Editing a minibinder against a fungal HAD-like protein

A phenylalanine stands out among the charged side chains and prolines of this site on a HAD-like protein from leotiomyceta. All structures and outcomes here are computed by a structure prediction model, and none has been tested experimentally.

Target sequence: MSRAPAQEPRRFAALDPDRKSGSQGPKLDGIVFDVDGTLCEPQNYMFAEMRSALGIQKPTDILDHIYSLPQDEQEPAMQKIRDIESTAMINQTPQPGLLQLMDYLQKRGIRKGICTRNFDTPVNHLIEKFMKGHDFAPIITRDFRPPKPSPAGILHIASSWSLPSAKNLIMVGDSIDDMTAGYRAGAATVLLVNEVNAELAEHEHTDLCIKKLDELIDILEGGFTGQVGREAEGEGMKTGEMARGVLGRE

Starting binder, 70 residues: MQEEFTDEQKDEVLEFLRNGKIFQAQSFMYAEGEYYDAFKFLKALKDKVIDADDEELADAFYAIYEKWYR

The two are predicted to dock like this:
């Protein structure tokens, strides 16, 4: 009978020079951010607007409906969707503490990347409108495959930074897809908690939780320390029984 | 090419969704299918969700599926 060994928490050395002598862990190499629900507030409301504009309700699928229309009606219907998406982009709202965290990371020289399933247009709009002067490189968007929860985007970012692995990165996100992608990449994971994802705080792929982005500042200044008791990386991905154990046990 | 998902796999996910267990549904999908193709799993469920005509099921399903539109 074999049991997973006790894991040590994920750690990074303090970024505050005055605290470095007492801090533990490797140097943080960079942070990867999700966009929707993480850097900006989620815009899921637009799907209800799309259904309303098309005169449909769940469970009808938006795209299935459009493609079921007569051919000459499909483009006008699609234009309604595009207009709603454009309005949602214009109405992007930054998460609390966004600019404070970005200014801090720039001051400390911490590299920032983005890994999102969204298109490049809304991402670039968010950066230009709210984070002008802050660099995100690389930016992984919808065209990159495979998407989250695959670790591939995060590993690509690590590679672009000439790192041998993602182990000294943080992935910040708001969904299980972000936590799982970060965990599988070997990065530390930070969950931005909201009204719908609170249960994810106890998920085995989540290392730390914050309620506002600027809470990460004090955590990094003093030395990041993740939650204890997390299973070792890689062992949680070995079998379907491990995933079923997580789902069926508590 | 991806193998098709079994009716048993689809039914398991649908049962989680009917009970509002959204994270458990996602974790099951990521373990049962190749996690690179989670969207294919969701697409395979869509017709069953539409046919069921169950408001709570549809709400839970689209809470996951619509994130894949973006």
């Amino acid at each position: 009978m074999s049991r997973a060994p006790a894991q040590e928490p994920r750690r990074f050395a303090a970024l505050d020079p005055d605290r470095k002598s007492g801090s533990q862990g490797p140097k943080l190499d960079g942070i990867v951010f999700d966009v929707d629900g993480t850097l900006c507030e989620p815009q899921n409301y637009m799907f209800a607007e799309m259904r309303s504009a098309l005169g449909i309700q769940k469970p009808t699928d938006i795209l299935d409906h459009i493609y079921s229309l007569p051919q000459d009606e499909q483009e006008p219907a699609m234009q309604k969707i595009r207009d709603i998406e454009s309005t949602a982009m214009i109405n992007q709202t930054p998460q609390p503490g966004l600019l404070q965290l970005m200014d801090y990371l720039q001051k400390r020289g911490i590299r920032k990347g983005i890994c999102t399933r969204n298109f490049d247009t809304p991402v670039n709009h968010l950066i230009e409108k709210f984070m002008k002067g802050h660099d995100f490189a690389p930016i992984i968007t919808r065209d990159f495959r495979p998407p989250k929860p695959s670790p591939a985007g995060i590993l690509h970012i690590a590679s672009s930074w000439s790192l041998p692995s993602a182990k000294n990165l943080i992935m910040v996100g708001d969904s299980i897809d972000d936590m799982t992608a970060g965990y599988r990449a070997g990065a530390a994971t930070v969950l931005l908690v909201n009204e719908v994802n609170a249960e994810l705080a106890e998920h085995e792929h989540t290392d730390l939780c914050i309620k506002k982005l600027d809470e990460l500042i004090d955590i990094l200044e003093g030395g990041f320390t993740g939650q204890v008791g997390r299973e070792a990386e890689g062992e949680g991905m070995k079998t379907g029984e491990m995933a079923r154990g997580v789902l069926g046990r508590e | 090419m991806q193998e098709e998902f079994t009716d048993e796999q689809k039914d398991e996910v649908l049962e989680f969704l009917r009970n509002g267990k959204i994270f458990q549904a996602q974790s099951f999908m990521y373990a049962e299918g190749e996690y690179y193709d989670a969207f294919k799993f969701l697409k395979a469920l869509k017709d069953k969700v539409i046919d069921a005509d169950d408001e709570e099921l549809a709400d839970a399903f689209y809470a996951i599926y619509e994130k894949w539109y973006r």

Each round edits the running best, initially this binder, and is compared with it. Edited residues belong to the binder, and the partners they touch belong to the target.

Round 1. Binder Y35 has no steady partner, while E66 lies against target F47 and pairs with R51. What does Y35→F/E66→D do? Prediction: Affinity is expected to rise, and both edits are kept. D66 retains both partners as the pose shifts, and binder Y62 reaches R51. The shorter acid may seat helix 4 better, though neither edit is isolated.

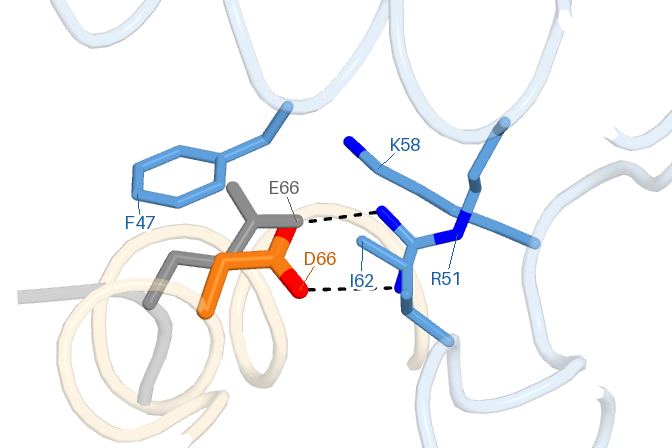
E66→D near target F47 and R51, with the old side chain gray, the new one orange and target residues blue. These views use one predicted model apiece and draw its polar contacts as dashes; the text counts only contacts that most of the models share.

Round 2. Q26, on helix 2, rests on target I176. How does Q26→K fare? Prediction: The score hardly moves, so the running best stands. K26 adds a salt bridge to D177, perhaps offset by the nearby positive charge of R117.

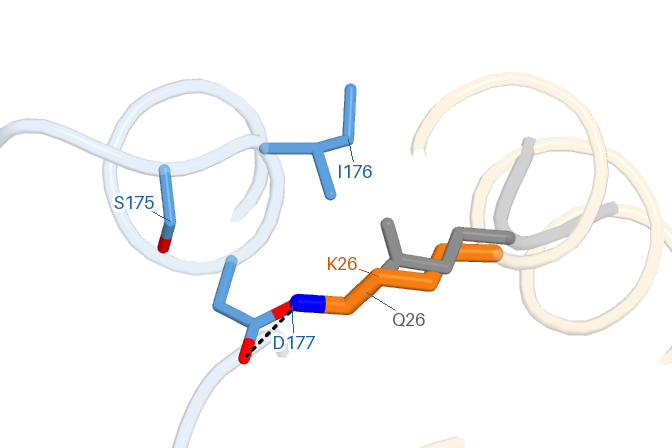
Q26→K beside target I176 and D177.

Round 3. F23 covers target I176, V196, N197, E199 and L200, and D66 meets F47 and R51. What follows from F23→L/D66→E? Prediction: Predicted affinity is lower. Leucine loses V196 and N197, the pose shifts, and the contacts gained in round 1 disappear. Either edit could be responsible.

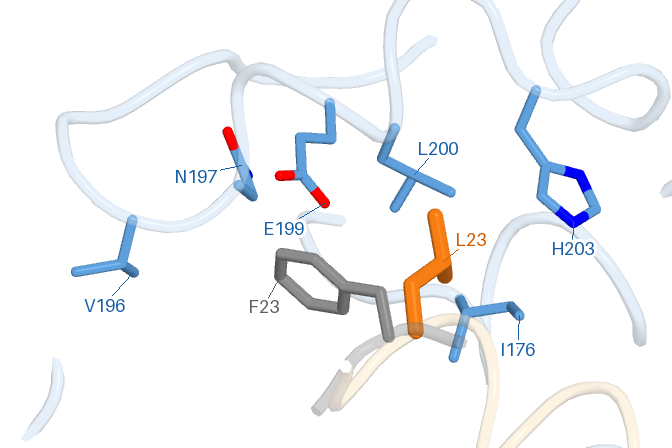
F23→L among target I176, V196, N197, E199 and L200.

Round 4. K46 touches target D61 and pairs with D64, while binder D59 pairs with K58. What about K46→F/D59→G? Prediction: The variant is far inferior by the score and cannot be placed reliably on the target. Removing two salt bridges is a plausible cause, and glycine may also weaken helix 4.

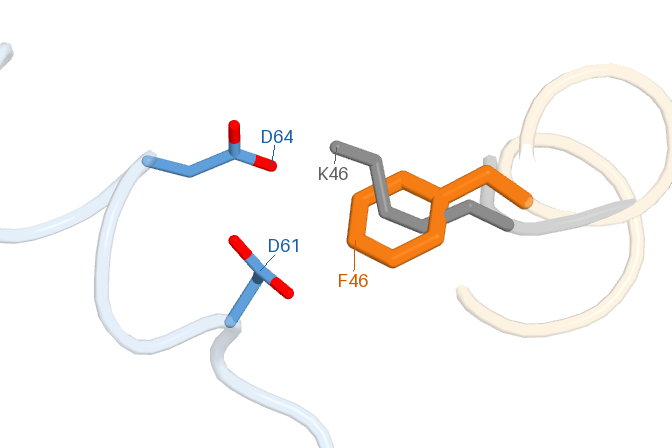
K46→F near target D61 and D64, with the variant laid onto the earlier pose.

Round 5. Q24 grazes target E199, and W68 lies against R117 and P147. Does Q24→K/W68→M matter? Prediction: Predicted affinity is about level, and neither edit is kept. K24 finds no lasting partner and M68 only brushes R117, suggesting that the tryptophan's packing is dispensable.

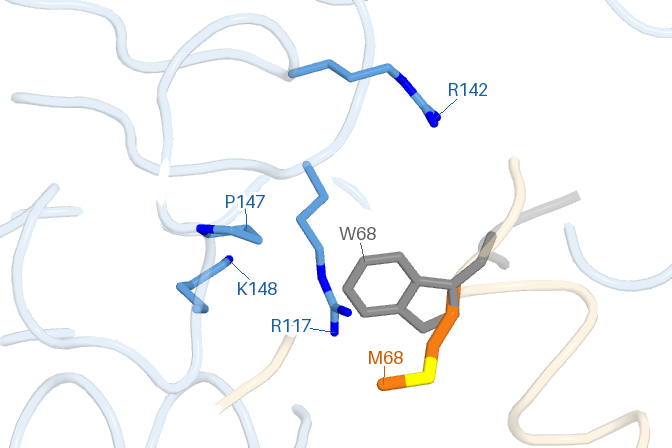
W68→M near target R117 and P147.

Round 6. Y30 touches target P149 and I176 and hydrogen-bonds to D177 and R184, while Y69 meets F47, M50, I81 and E85. What does Y30→Q/Y69→M bring? Prediction: It roughly ties with the running best, which stays. Q30 preserves the hydrogen bonds and adds T180, and M69 still covers F47 and M50, so both may be adequate substitutes.

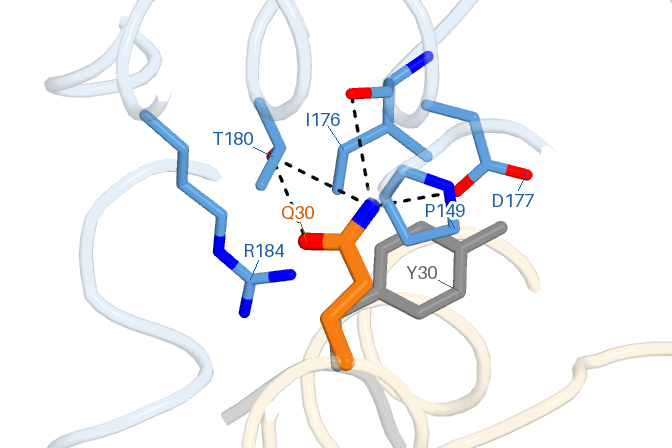
Y30→Q among target P149, D177, T180 and R184.

Round 7. F23 covers the patch around target L200, Q24 skims E199, and Y69 leans on F47, M50 and I81. How does F23→I/Q24→K/Y69→R compare? Prediction: The trio is predicted to boost binding and is adopted. I23 touches E199 and L200, K24 nothing steadily, and R69 L63. These sparser contacts do not explain the gain, though added positive charge may suit nearby target acids.

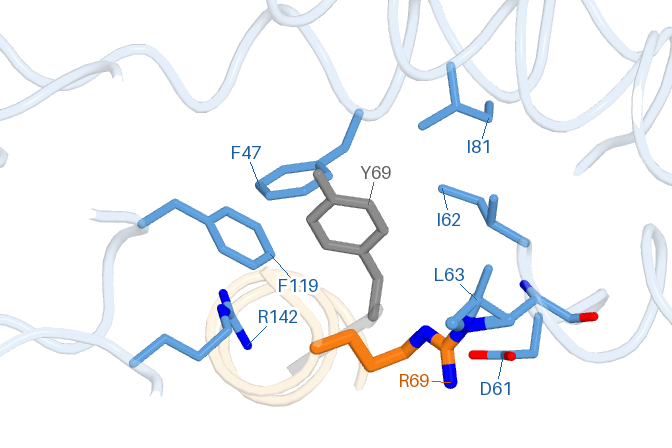
Y69→R near target F47, D61 and L63.

Round 8. Q26 still rests on target I176. What does Q26→K do in this background? Prediction: Predicted affinity is higher, and K26 is kept. It again pairs with D177, but now binder F35 replaces binder W68 against R117 and P147. Given round 2, the value of this salt bridge seems to depend on its surroundings.

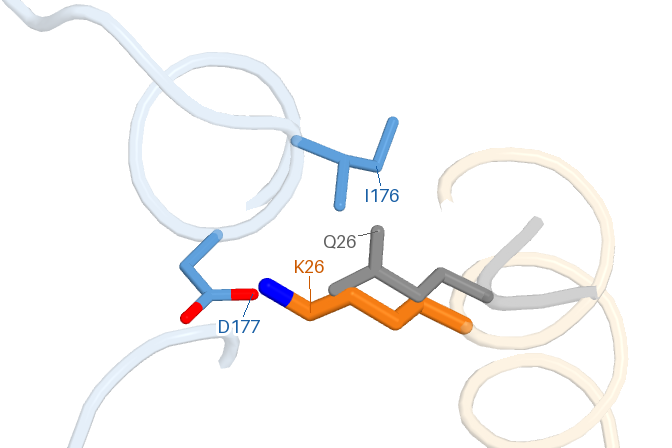
Q26→K with target I176 and D177.

Round 9. Y36 lies against target R145 and P147, hydrogen-bonding to the arginine. What comes of Y36→D? Prediction: Expected affinity is much the same, and tyrosine stays. The aspartate forms a salt bridge with R145, apparently an even trade for the ring's contacts.

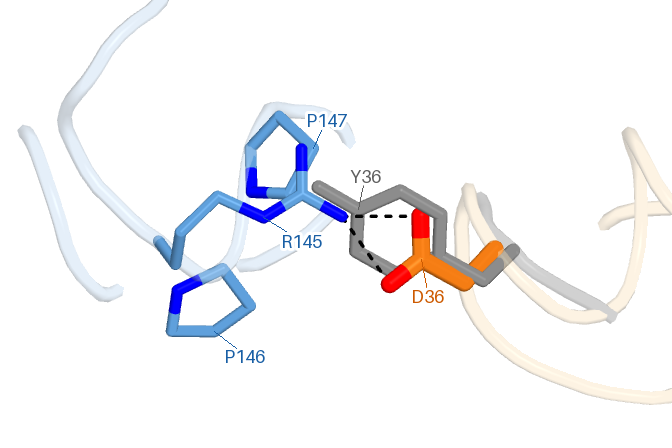
Y36→D beside target R145, P146 and P147.

Round 10. In the binder's loops, E34 brushes target P146 and D53 has no steady partner. What is the effect of E34→S/D53→G? Prediction: The pair is expected to enhance affinity and is carried forward. Neither new residue holds a contact, but binder K24 now pairs with E199 and binder S27 touches I176. The benefit may come indirectly, through loop flexibility or reduced negative charge.

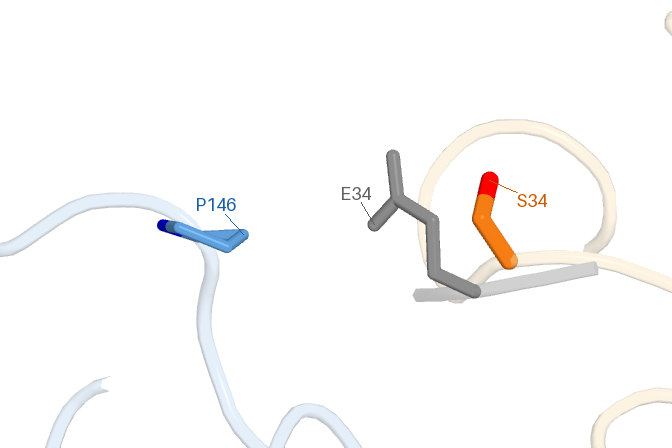
E34→S near target P146.

Round 11. Y36 now rests on target P146 and P147, and W68 only skims R117 and R142. How does Y36→D/W68→M fare? Prediction: The score is essentially unchanged, and the edits are dropped. The aspartate pairs with R145 and M68 makes a backbone hydrogen bond with R117, possibly balancing the lost proline packing.

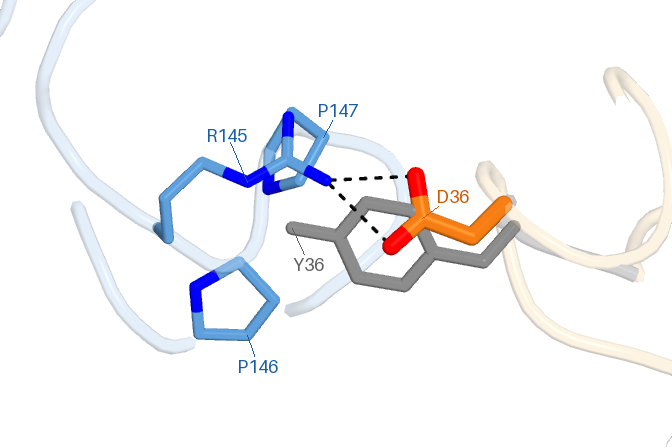
Y36→D against target R145, P146 and P147.

Round 12. E8 and E32 lack steady partners, while F35 sits on target R117 and P147. What does E8→D/E32→D/F35→M do? Prediction: It is predicted to diminish binding. M35 keeps both partners, but binder K24 loses E199 and binder S27 loses I176 and H203. Aspartate's poor fit in helices or the missing aromatic ring could be the cause.

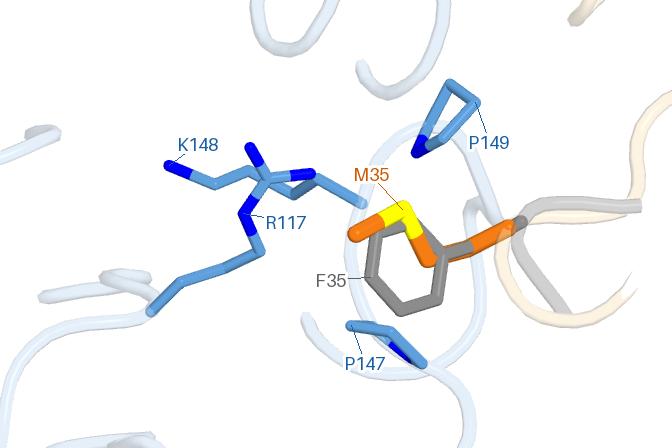
F35→M near target R117 and P147.

Round 13. Neither E32 nor A52 steadily touches the target. Does E32→F/A52→S make a difference? Prediction: The variant is inferior by the score. The new residues also lack partners, yet helix 2 loses contacts with target N197, E199 and I176, which suggests an indirect effect.

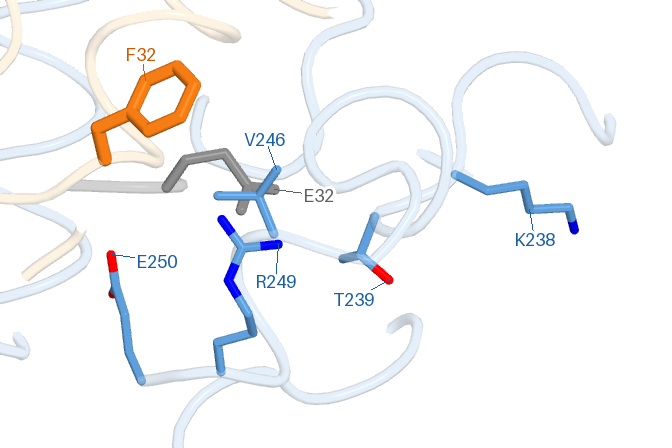
E32→F with target K238, T239, V246, R249 and E250.

Round 14. E12 has no steady partner, I50 touches target P59, and Y62 lies among R51, K58, P59 and D61, hydrogen-bonding to the P59 backbone. What follows from E12→K/I50→K/Y62→W? Prediction: Predicted affinity is far lower. The pose shifts, neither lysine engages, and W62 keeps only its packing with K58 and P59. Tryptophan is bulkier and lacks the hydroxyl, so it may combine with K50 to spoil the fit.

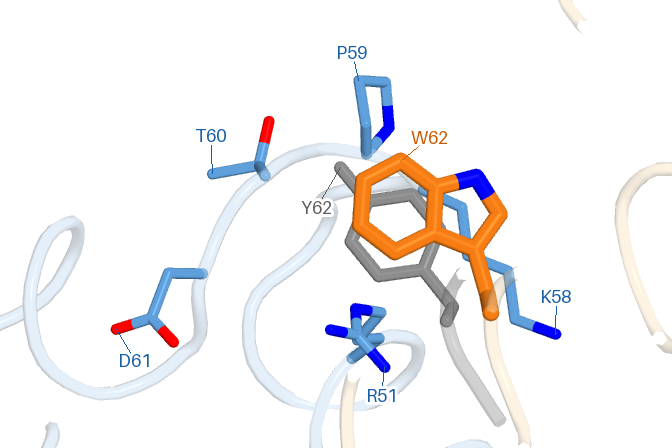
Y62→W among target R51, K58, P59 and D61.

Round 15. A44 makes no lasting contact, and I50 rests on target P59. What about A44→S/I50→K? Prediction: This pair is expected to reduce affinity. K50 still reaches P59, but binder K24 and S27 lose contacts. Lysine may suit the proline less than isoleucine does, or serine may weaken helix 3.

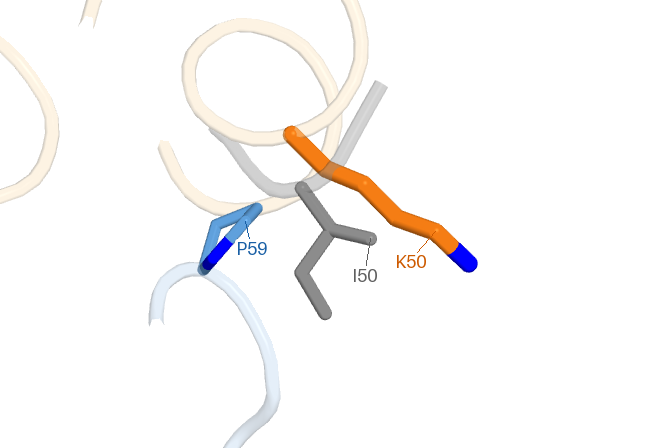
I50→K beside target P59.

Round 16. S27 touches target I176 and hydrogen-bonds to H203. What does S27→A change? Prediction: Modelled affinity holds steady, and serine remains. Alanine keeps the I176 contact, so the hydrogen bond probably contributes little.

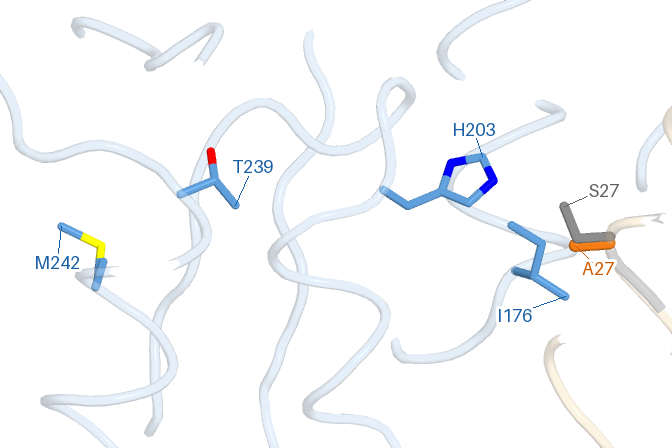
S27→A near target I176 and H203.

Round 17. E12 and F28 have no steady partners, and Y36 covers target P146 and P147. How does E12→K/F28→Y/Y36→D compare? Prediction: It is comparable by the score and is not adopted. Of the new residues only the aspartate engages, again seeming to trade packing evenly for a salt bridge with R145.

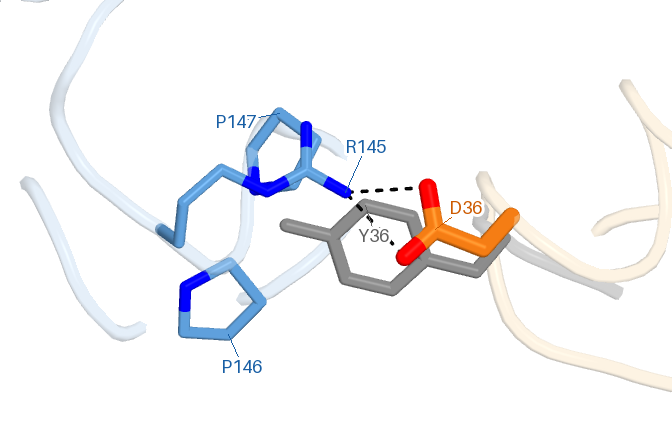
Y36→D alongside target R145, P146 and P147.

Round 18. E12 and F28 remain unpartnered, while K67 lies against target N44 and F47. What does E12→L/F28→Y/K67→R bring? Prediction: Lower affinity is predicted. R67 keeps F47, hydrogen-bonds to N44 and pairs with the target's D36, but binder K24 and S27 lose contacts. Those losses may outweigh the local gains, though no single edit can be blamed.

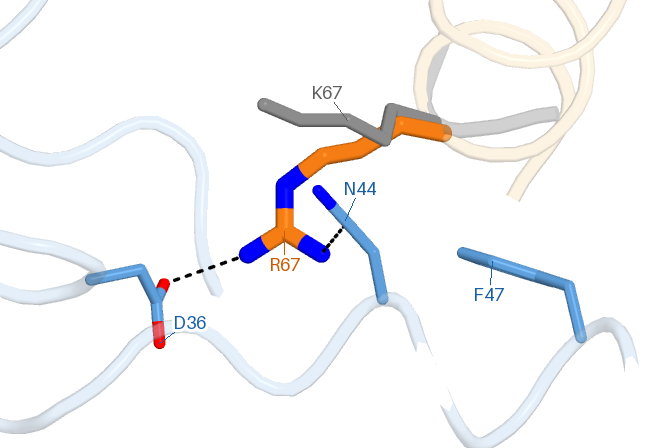
K67→R near target D36, N44 and F47.

The overall best is the design from round 10, far superior to the start by the score. It carries F23→I/Q24→K/Q26→K/E34→S/Y35→F/D53→G/E66→D/Y69→R.

Final sequence: MQEEFTDEQKDEVLEFLRNGKIIKAKSFMYAEGSFYDAFKFLKALKDKVIDAGDEELADAFYAIYDKWRR

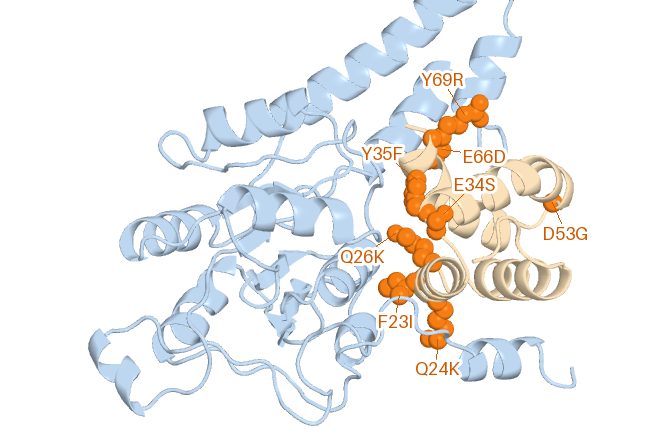
The final complex, with the target pale blue, the binder pale orange and side chains that differ from the start as orange spheres.

On helix 2, the predictions favor nonpolar packing flanked by positive charge. Binder I23 rests on target L200, binder K24 and K26 pair with target E199 and D177, and position 30 supplies a hydrogen bond to D177. On helix 3, aromatic F35 covers target R117 and P147, while position 36 accepts either a ring against the prolines or an acid facing R145. Binder positions 27 and 68 also tolerate substitution.

Around target P59, the predictions favor binder I50 and Y62, bordered by complementary charges. Binder K46 and R69 face target D61 and D64, and binder D59 and D66 face target K58 and R51. The long side chains of binder K67 and R70 lie against target F47.

The changes most worth avoiding are removing the charges at binder positions 46 and 59 together, and replacing I50 and Y62 together, since these accompany the largest predicted losses. Variants that replace binder E32 also score lower, so even positions without a steady contact deserve care.